Client: What are the target and the starting design, and how do they sit together?

Consultant: The target is the bacterial Immunity protein 8, and the binder is a nanobody. Every structure and outcome here is a computed prediction; nothing comes from an assay.

Client: These are the sequences, each numbered consecutively from its first residue, without an antibody numbering scheme.

Target: MNKLDIKGIDFGSENLEIYTPEVSGNFCVWLNLTIGLENIDGGHLFQVGICTTSWLEHQTLAKDFYIPRHMIIVNGFDYKLIKSTIDEIISSAERPTWEQSLQVLCRFFSWEYEDYQS

Starting nanobody: QVQLVESGGGLVQAGGSLRLSCAASGSSLRLVNAGWYRQAPGKQREVVATSFANGGINYADSVKGRFTISRDNDKNTVDLQMNNLKPEDTADYYCRALLRDDSHYYYNYWGQGTQVTVSS

Predicted structure:
């Protein structure tokens, strides 16, 4: 069983530690996650959306439905809660091989590597 | 095996200036995101400034207008120009960088830190 490790979290062009959404209950923001194997340096880049229920409501009012992919739905921006939730998802994706873990991770997070194939 | 090496710290009088520099050794990696953090005695580490690959820059409110972050992607360096220093800026300053290899594998590193002391 390979243990997964989160090597870093960041927020596009924003610094997550000082980020405050303009409307605390109405946002959808995307985080970059560097995830790899424990005790092995480096990892792969993934993305996950952090979205509020009010933001989702606005999407469905505009088009009658919204199909969320790779999102965590929250009530407001709380970095500690968001981090712990991401850690739980990553832990639940641990499998005997990286390839097996990657398949699980991709159910929750968008895998950025697809866009950088050699 | 990659090391982030900080330099430029020291003792300075209030109102003075210092320039911190951070260089990523390990030659084959490219700078993606980088920033400066600080930790004063008895306090939690806080972000000071961050430079993103897309050209975005963020500053902590306490340093806006006084500190300037800059980067050089060819040299894999990120610098912090600190002007009008105050005793409250006294801290250990740490570089953090997200680096990428030619195969688009990503690495997050911290430097060992450089001490800045601002005397009144």
């Amino acid at each position: 069983m390979n243990k997964l490790d989160i090597k870093g979290i960041d927020f596009g062009s924003e610094n997550l530690e000082i980020y405050t959404p303009e409307v605390s209950g109405n946002f959808c923001v995307w985080l970059n996650l560097t995830i790899g194997l424990e005790n092995i340096d480096g990892g792969h880049l993934f993305q996950v959306g952090i979205c509020t229920t009010s933001w989702l409501e606005h999407q469905t009012l505009a088009k009658d439905f919204y199909i969320p992919r790779h999102m965590i739905i929250v009530n407001g921006f709380d970095y500690k809660l968001i981090k712990s939730t991401i850690d739980e998802i990553i832990s639940s994706a641990e499998r005997p091989t990286w390839e097996q873990s990657l398949q699980v991770l991709c159910r929750f997070f968008s895998w950025e590597y697809e866009d950088y194939q050699s | 095996q990659v090391q982030l090496v900080e330099s430029g710290g020291g003792l300075v009088q209030a109102g003075g200036s210092l320039r911190l520099s951070c260089a990523a050794s390990g030659s084959s990696l490219r700078l993606v995101n980088a920033g400066w953090y600080r930790q004063a005695p008895g306090k939690q580490r806080e972000v000071v400034a961050t430079s993103f690959a897309n050209g975005g820059i963020n500053y902590a409110d306490s340093v806006k207008g006084r500190f300037t972050i800059s980067r050089d992607n060819d040299k894999n360096t990120v610098d912090l120009q600190m002007n009008n220093l105050k005793p409250e800026d006294t801290a250990d300053y740490y570089c953090r960088a997200l680096l990428r290899d030619d195969s688009h594998y990503y690495y997050n590193y911290w430097g060992q830190g450089t001490q800045v002391t601002v005397s009144s």

Consultant: The binder's CDR3 loop lies along target residues Asp41 to Leu45, also reaching Lys7, Thr34 and Tyr113. Its CDR2 and framework meet the target loop from Gly12 to Ile18. Each step makes substitutions in the binder, starting from the template, meaning the best design so far.

Client: The first step changes glycine 35 to lysine and asparagine 108 to aspartate. Gly35 has no steady contact; Asn108 hydrogen-bonds to the target's Thr34 and Lys7 backbone. True or false: the pair would favor binding.

Consultant: False; it is predicted to disfavor binding. No reliable pose emerges, so contacts cannot tell us which substitution is responsible.

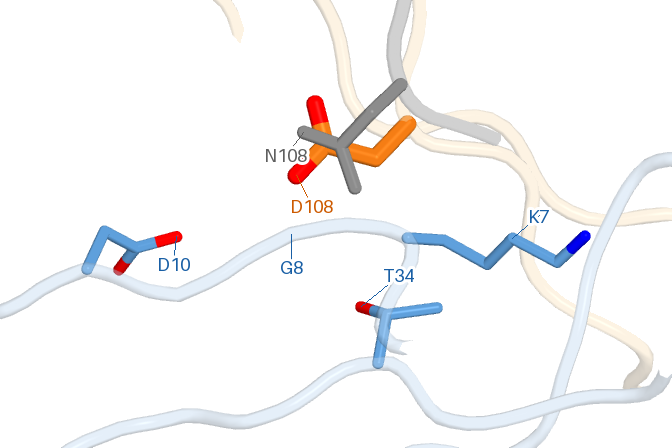
Asparagine 108 to aspartate, with the old side chain gray, the new one orange, and target residues Lys7, Gly8, Asp10 and Thr34 blue. Only one of the repeated predictions is pictured each time, with dashes for its possible hydrogen bonds; some don't hold up in repeat predictions, and the text doesn't count them.

Client: Next come tyrosine 106 to asparagine and tyrosine 107 to arginine. Tyr106 pairs backbones with target Gly43 and rests on Leu45; Tyr107 covers target Asp41 and Gly42. True or false: this would cost some binding.

Consultant: True, much predicted binding is lost, and the pose is uncertain. Flat rings can lie close against exposed glycine backbone, which these polar replacements may do poorly.

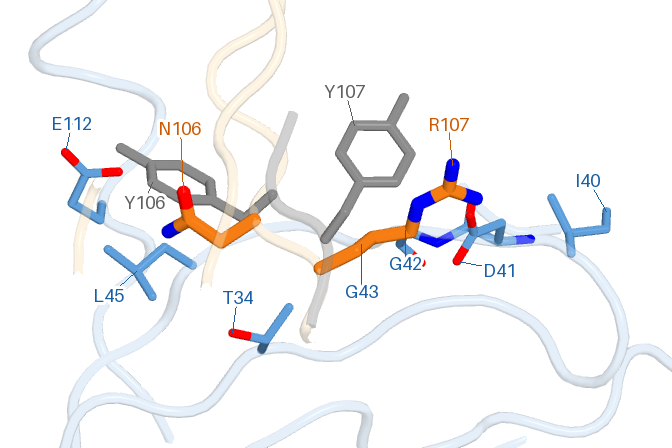
Tyrosine 106 to asparagine and tyrosine 107 to arginine, overlaid on the template's pose, near target Asp41, Gly42, Gly43 and Leu45.

Client: With those same contacts at stake, does changing tyrosine 106 to leucine and tyrosine 107 to phenylalanine make it bind less well?

Consultant: Yes, far less well in the prediction, with no dependable pose. Hydrophobicity alone seems insufficient; the ring at 106 or either hydroxyl could matter.

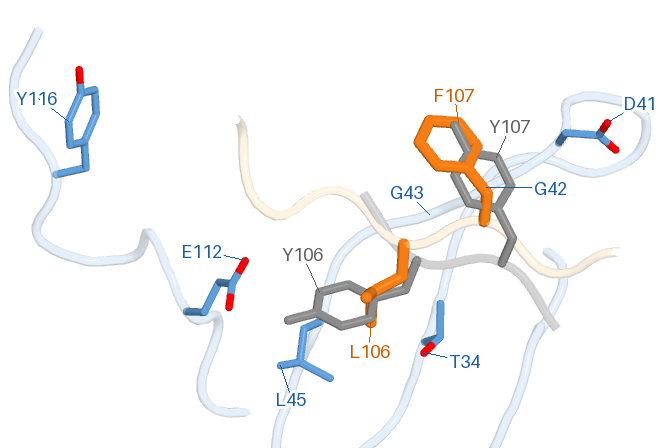
Tyrosine 106 to leucine and tyrosine 107 to phenylalanine near target Asp41, Gly42, Gly43 and Leu45.

Client: What would you expect from glycine 35 to lysine with glycine 56 to arginine? Gly35 has no lasting contact, and Gly56 only grazes target Ser13.

Consultant: They probably strengthen binding, by the prediction, and this becomes the template. Lys35 forms a salt bridge with target Asp10 and a hydrogen bond to the Gly12 backbone, while Arg56 holds no steady contact. The pose shifts, with binder Thr50 leaving target Asn15 for Ser13. Charge pairing at 35 is a plausible cause, though this step does not isolate it, and the same lysine failed to improve the earlier pair.

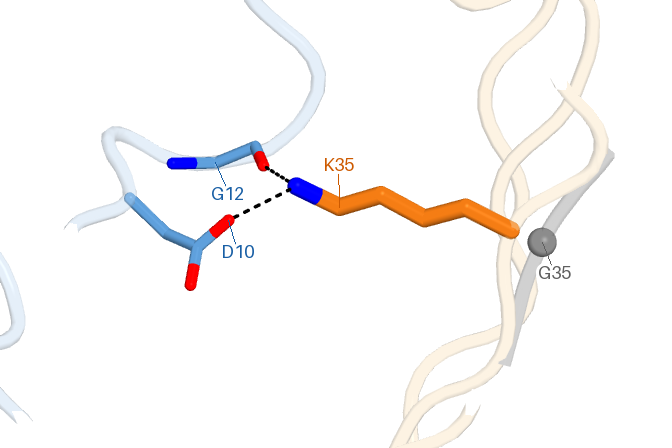
Glycine 35 to lysine near target Asp10 and Gly12, with the old binder overlaid on the new pose.

Client: How would tyrosine 105 to phenylalanine with tyrosine 107 to histidine rank? Tyr105 lies along target Gly42 to His44 and hydrogen-bonds to the Gly42 backbone; Tyr107 covers Asp41 and Gly42.

Consultant: Far below the template in predicted binding, with no settled pose. Both positions stay aromatic, so having rings there is apparently not enough.

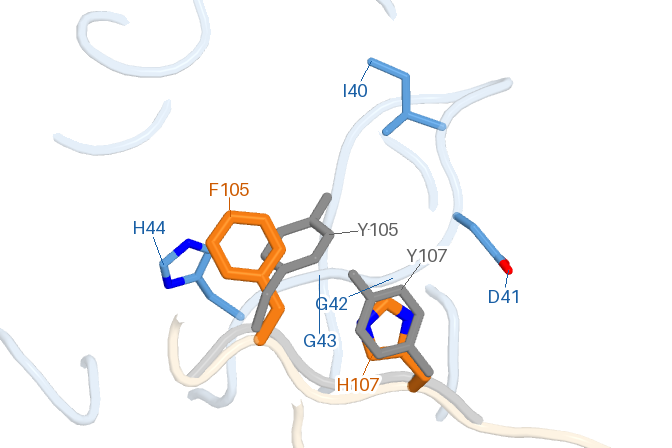
Tyrosine 105 to phenylalanine and tyrosine 107 to histidine beside target Ile40 to His44.

Client: Is serine 103 to isoleucine with tyrosine 106 to valine likely to strengthen binding? Ser103 has no steady partner. Tyr106 now also touches and hydrogen-bonds to target Glu112, besides meeting Gly43 and Leu45.

Consultant: No, it is predicted to weaken it greatly, and the pose is unresolved. Valine is probably too short to span Leu45 and Glu112, though the isoleucine may contribute.

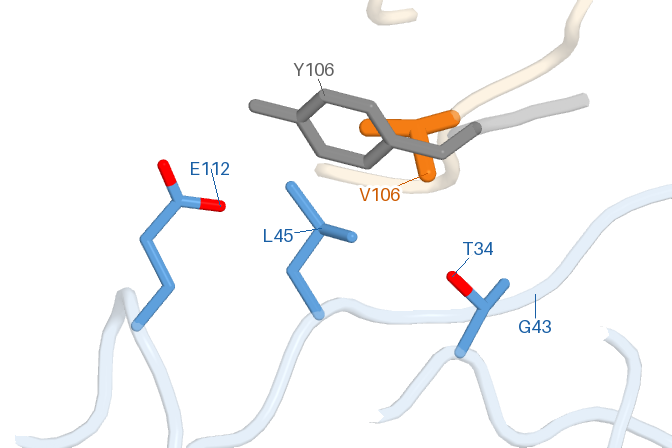
Tyrosine 106 to valine near target Thr34, Gly43, Leu45 and Glu112.

Client: Take tyrosine 105 to threonine and tyrosine 107 to asparagine, replacing the rings along target Asp41 to His44. True or false: this would favor binding.

Consultant: False; the prediction strongly disfavors it and gives no trustworthy pose. Small polar side chains probably leave that stretch poorly covered.

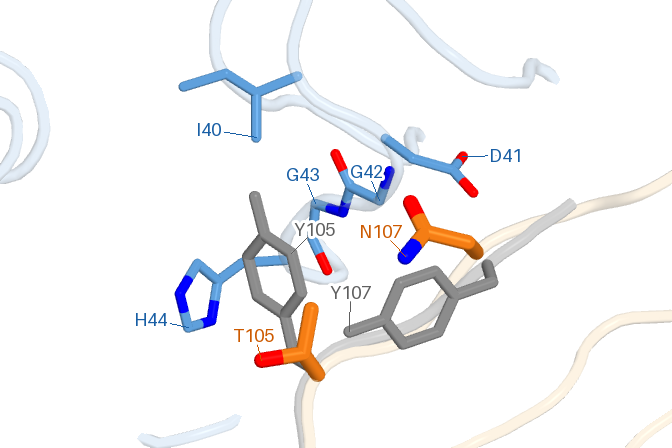
Tyrosine 105 to threonine and tyrosine 107 to asparagine, overlaid on the template's pose, beside target Ile40 to His44.

Client: Now alanine 53 to serine and tyrosine 105 to methionine. Ala53 has no steady contact; Tyr105 lines target Gly42 to His44 and bonds to the Gly42 backbone. True or false: this would cost binding.

Consultant: False; it gains predicted binding and becomes the template. Met105 covers the same residues without the hydrogen bond, and Ser53 makes no lasting contact. A flexible side chain may fit this surface well, though the credit cannot be divided. The earlier losses involving 105 may therefore owe more to replacing Tyr107.

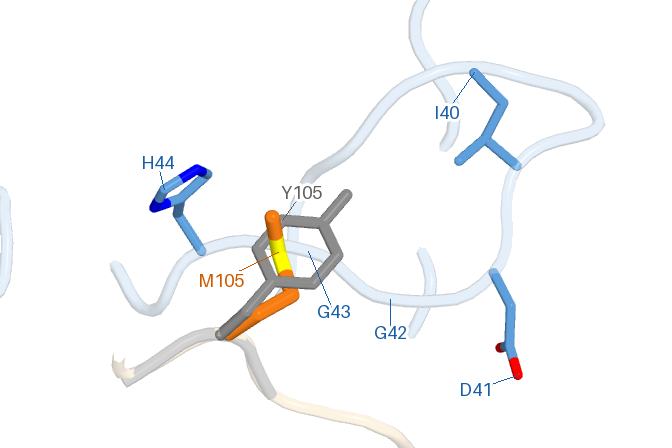
Tyrosine 105 to methionine beside target Ile40 to His44.

Client: Tyr106 meets target Gly43, Leu45 and Glu112. With tyrosine 106 to tryptophan alone, does the binder hold less well?

Consultant: Yes, much less well, as modelled. Yet tryptophan keeps the backbone pairing, the packing and a hydrogen bond to Glu112. The contacts do not explain the drop; the larger ring may fit awkwardly.

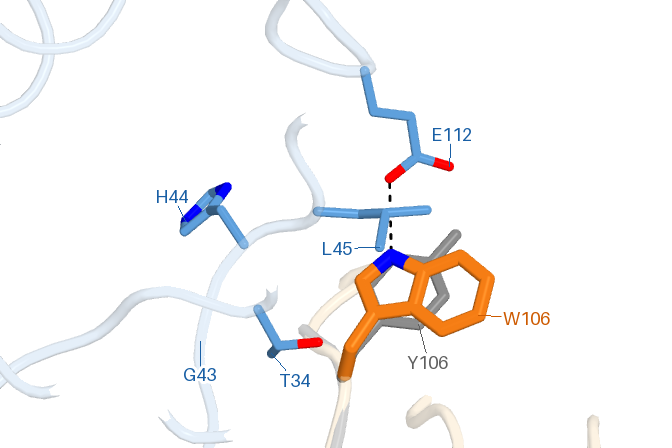
Tyrosine 106 to tryptophan near target Gly43, His44, Leu45 and Glu112.

Client: What do you expect from asparagine 108 to aspartate by itself? In this template, Asn108 hydrogen-bonds to target Thr34.

Consultant: Stronger predicted binding, so it is carried forward. Asp108 gives up that bond and rests against target Gly8. Binder Lys35 gains contacts with Ser13 and the Glu14 backbone, and binder Tyr37 reaches Asn15, suggesting a subtle reseating. Lys35 and Asp108 together fared worse in the first step, so their value appears to depend on the other substitutions now present.

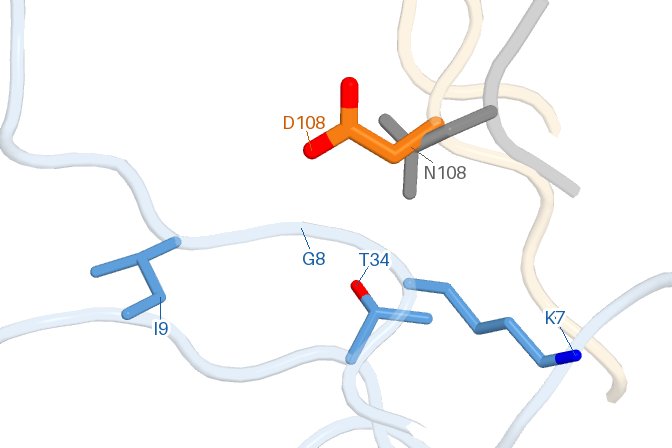
Asparagine 108 to aspartate near target Lys7, Gly8, Ile9 and Thr34.

Client: How would arginine 96 to tyrosine with tyrosine 106 to glutamine rank? Arg96 forms a salt bridge with target Asp10 and bonds to the Ile9 backbone; Tyr106 meets Gly43, Leu45 and Glu112.

Consultant: Far below the template in the prediction, without a credible pose. Losing either the charge pair or the ring could account for it.

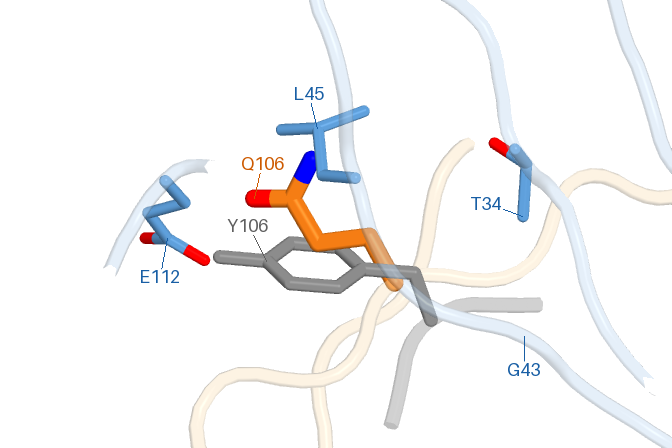
Tyrosine 106 to glutamine, overlaid on the template's pose, near target Gly43, Leu45 and Glu112.

Client: Asp102 has no steady contact with the target. Is aspartate 102 to serine likely to strengthen binding?

Consultant: No, it is predicted to be about neutral, and the template stays. Serine finds no partner either, so the position probably lies outside the interface.

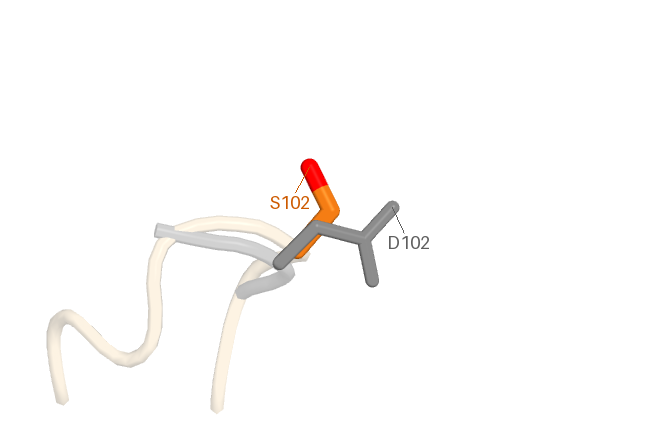
Aspartate 102 to serine, with no target residue close enough to draw.

Client: Asp108 rests against target Gly8. True or false: aspartate 108 to phenylalanine would favor binding.

Consultant: False; predicted binding falls sharply, and the pose becomes uncertain. A site that accepts asparagine and aspartate may lack room for a bulky nonpolar ring.

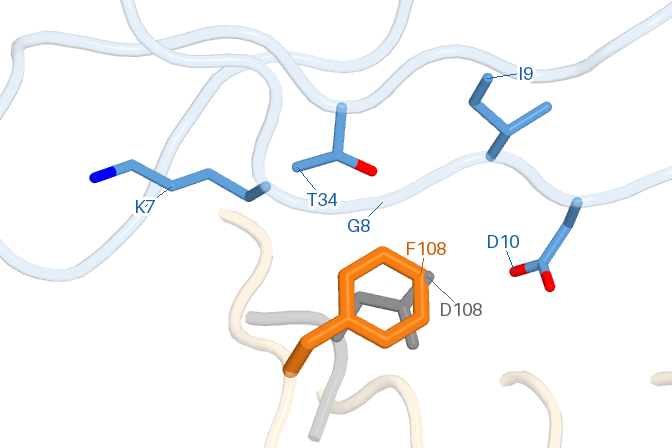
Aspartate 108 to phenylalanine near target Lys7 to Asp10 and Thr34.

Client: Consider threonine 50 to valine and tyrosine 106 to arginine. Thr50 touches target Ser13, and Tyr106 meets Gly43, Leu45 and Glu112. True or false: this would cost binding.

Consultant: True, the computed loss is large, with no reliable pose. Arginine could in principle pair with Glu112, but may not reproduce the ring's packing. Valine's share is unknown.

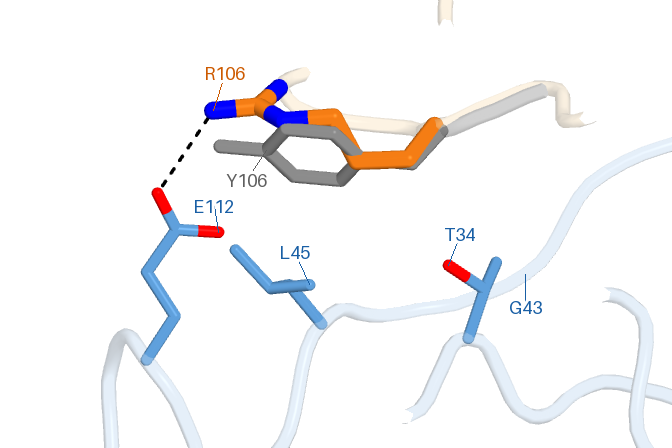
Tyrosine 106 to arginine near target Thr34, Gly43, Leu45 and Glu112.

Client: Lys35 engages target Asp10 and Gly12 to Glu14, while His104 touches and hydrogen-bonds to target Tyr113. Does lysine 35 to glycine with histidine 104 to glycine bind less well?

Consultant: Yes, far less well, according to the prediction. Gly35 holds no steady contact, Gly104 only brushes Tyr113, and the pose shifts, loosening the hold on Ser13 and Asn15. Removing two separate anchors probably explains it.

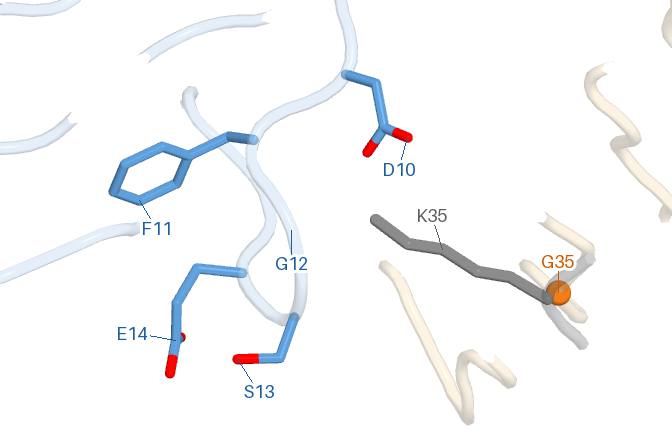
Lysine 35 to glycine beside target Asp10 to Glu14.

Client: What would tyrosine 106 to phenylalanine do to binding, given that Tyr106 meets target Gly43 and Leu45 and hydrogen-bonds to Glu112?

Consultant: Probably weaken it, the prediction says, though less severely than the other replacements here. Phenylalanine keeps Gly43 and Leu45 but loses Glu112, and the contacts gained with Asp108 disappear. Only the hydroxyl is removed, so it appears to matter, while the tryptophan result suggests ring shape matters too.

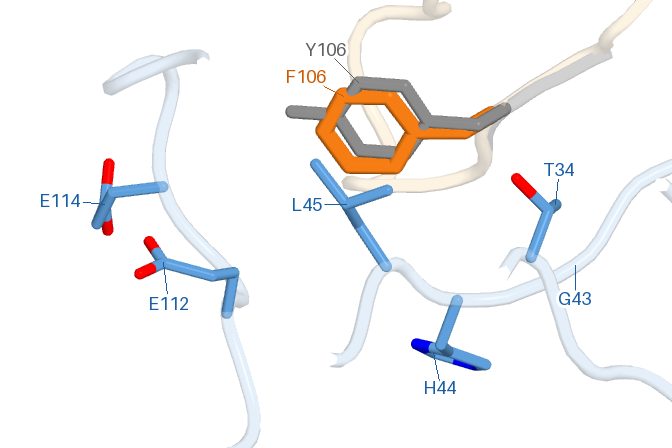
Tyrosine 106 to phenylalanine near target Gly43, Leu45 and Glu112.

Client: How would phenylalanine 52 to valine with tyrosine 107 to methionine rank? Phe52 lies on target Gly12 and Ser13, and Tyr107 on Asp41 and Gly42.

Consultant: Far below the template for predicted binding. Val52 has no steady contact, Met107 keeps only Gly42, and binder Lys35 and Tyr37 lose part of their reach. Both target loops probably end up less well covered.

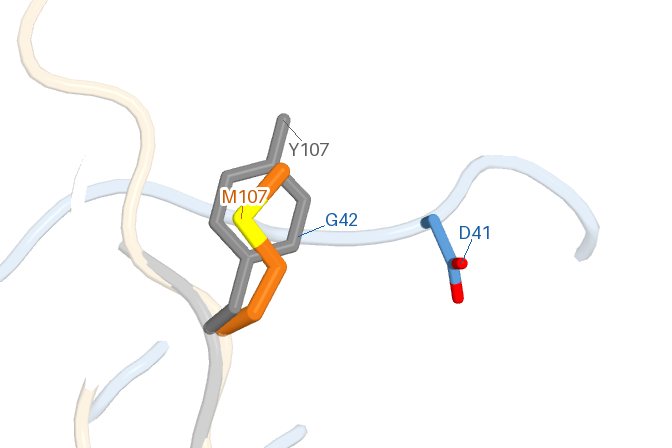
Tyrosine 107 to methionine beside target Asp41 and Gly42.

Client: Is threonine 50 to isoleucine with phenylalanine 52 to threonine likely to strengthen binding? Both old residues touch target Ser13, and Phe52 also covers Gly12.

Consultant: No, the prediction is weaker binding. Ile50 still meets Ser13, but Thr52 makes no lasting contact, and binder Lys35 and Tyr37 again lose contacts. The missing ring is a likely cause, though it is not isolated.

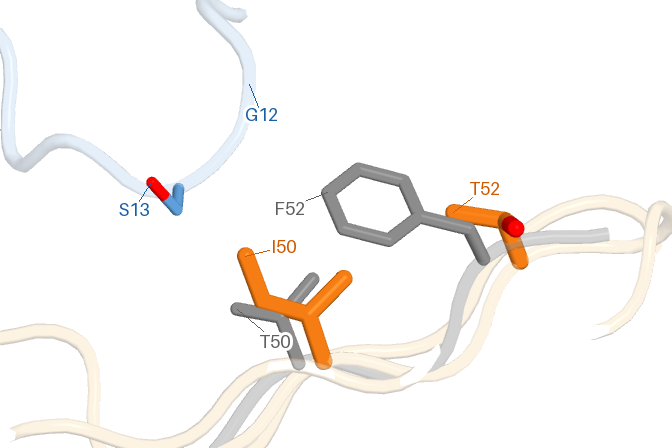
Threonine 50 to isoleucine and phenylalanine 52 to threonine beside target Gly12 and Ser13.

Client: Tyr107 covers target Asp41 and Gly42. True or false: tyrosine 107 to serine would favor binding.

Consultant: False; it is predicted to disfavor binding heavily, leaving no dependable pose. This lone substitution shows that Tyr107 matters in its own right. Serine has a hydroxyl but presumably lacks the surface and reach.

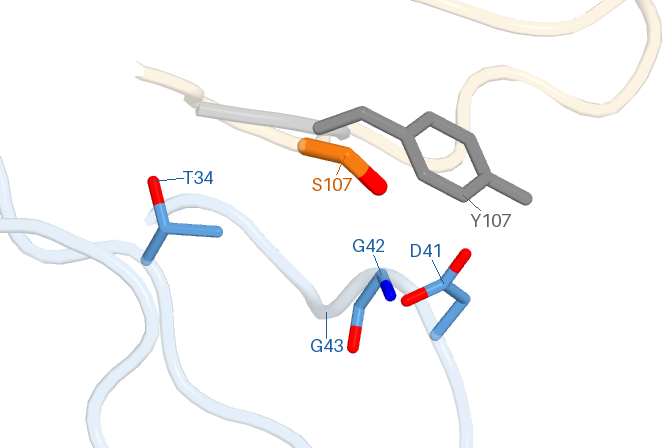
Tyrosine 107 to serine, overlaid on the template's pose, near target Asp41, Gly42 and Gly43.

Client: Which design comes out best overall?

Consultant: The template carrying Lys35, Ser53, Arg56, Met105 and Asp108. Its predicted binding is far better than the start's, with moderate confidence in the modelled interface.

Its sequence is: QVQLVESGGGLVQAGGSLRLSCAASGSSLRLVNAKWYRQAPGKQREVVATSFSNGRINYADSVKGRFTISRDNDKNTVDLQMNNLKPEDTADYYCRALLRDDSHMYYDYWGQGTQVTVSS

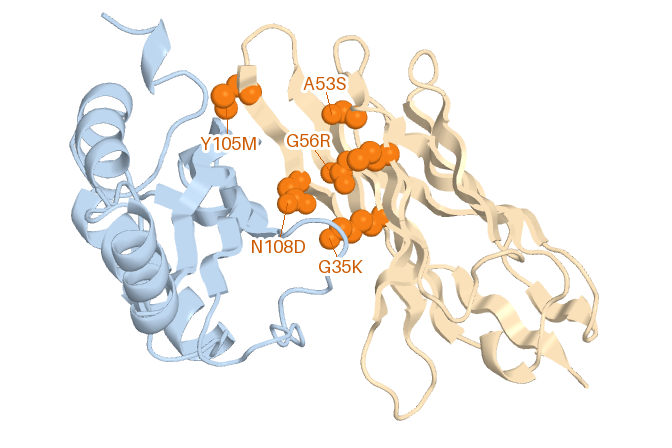
The whole final complex, target pale blue and binder pale orange, with side chains that differ from the start as orange spheres.

Client: What does this target want from a binder?

Consultant: The predictions favor a CDR3 lying closely along target Asp41 to Leu45. Binder position 106 prefers tyrosine, pairing backbones with Gly43, resting on Leu45 and offering a hydroxyl to Glu112. Position 107 prefers tyrosine over Asp41 and Gly42. Methionine suits 105, and small, polar aspartate suits 108 in this setting.

They also favor keeping the binder's positive Lys35 and Arg96 at target Asp10, the Phe52 ring on Gly12 and Ser13, and His104 against Tyr113, although that evidence comes from paired substitutions. Position 102 tolerates serine. The predictions argue against replacing Tyr106 or Tyr107, even with other aromatics, putting a bulky ring at 108, shrinking Phe52, or removing the positive charges facing Asp10.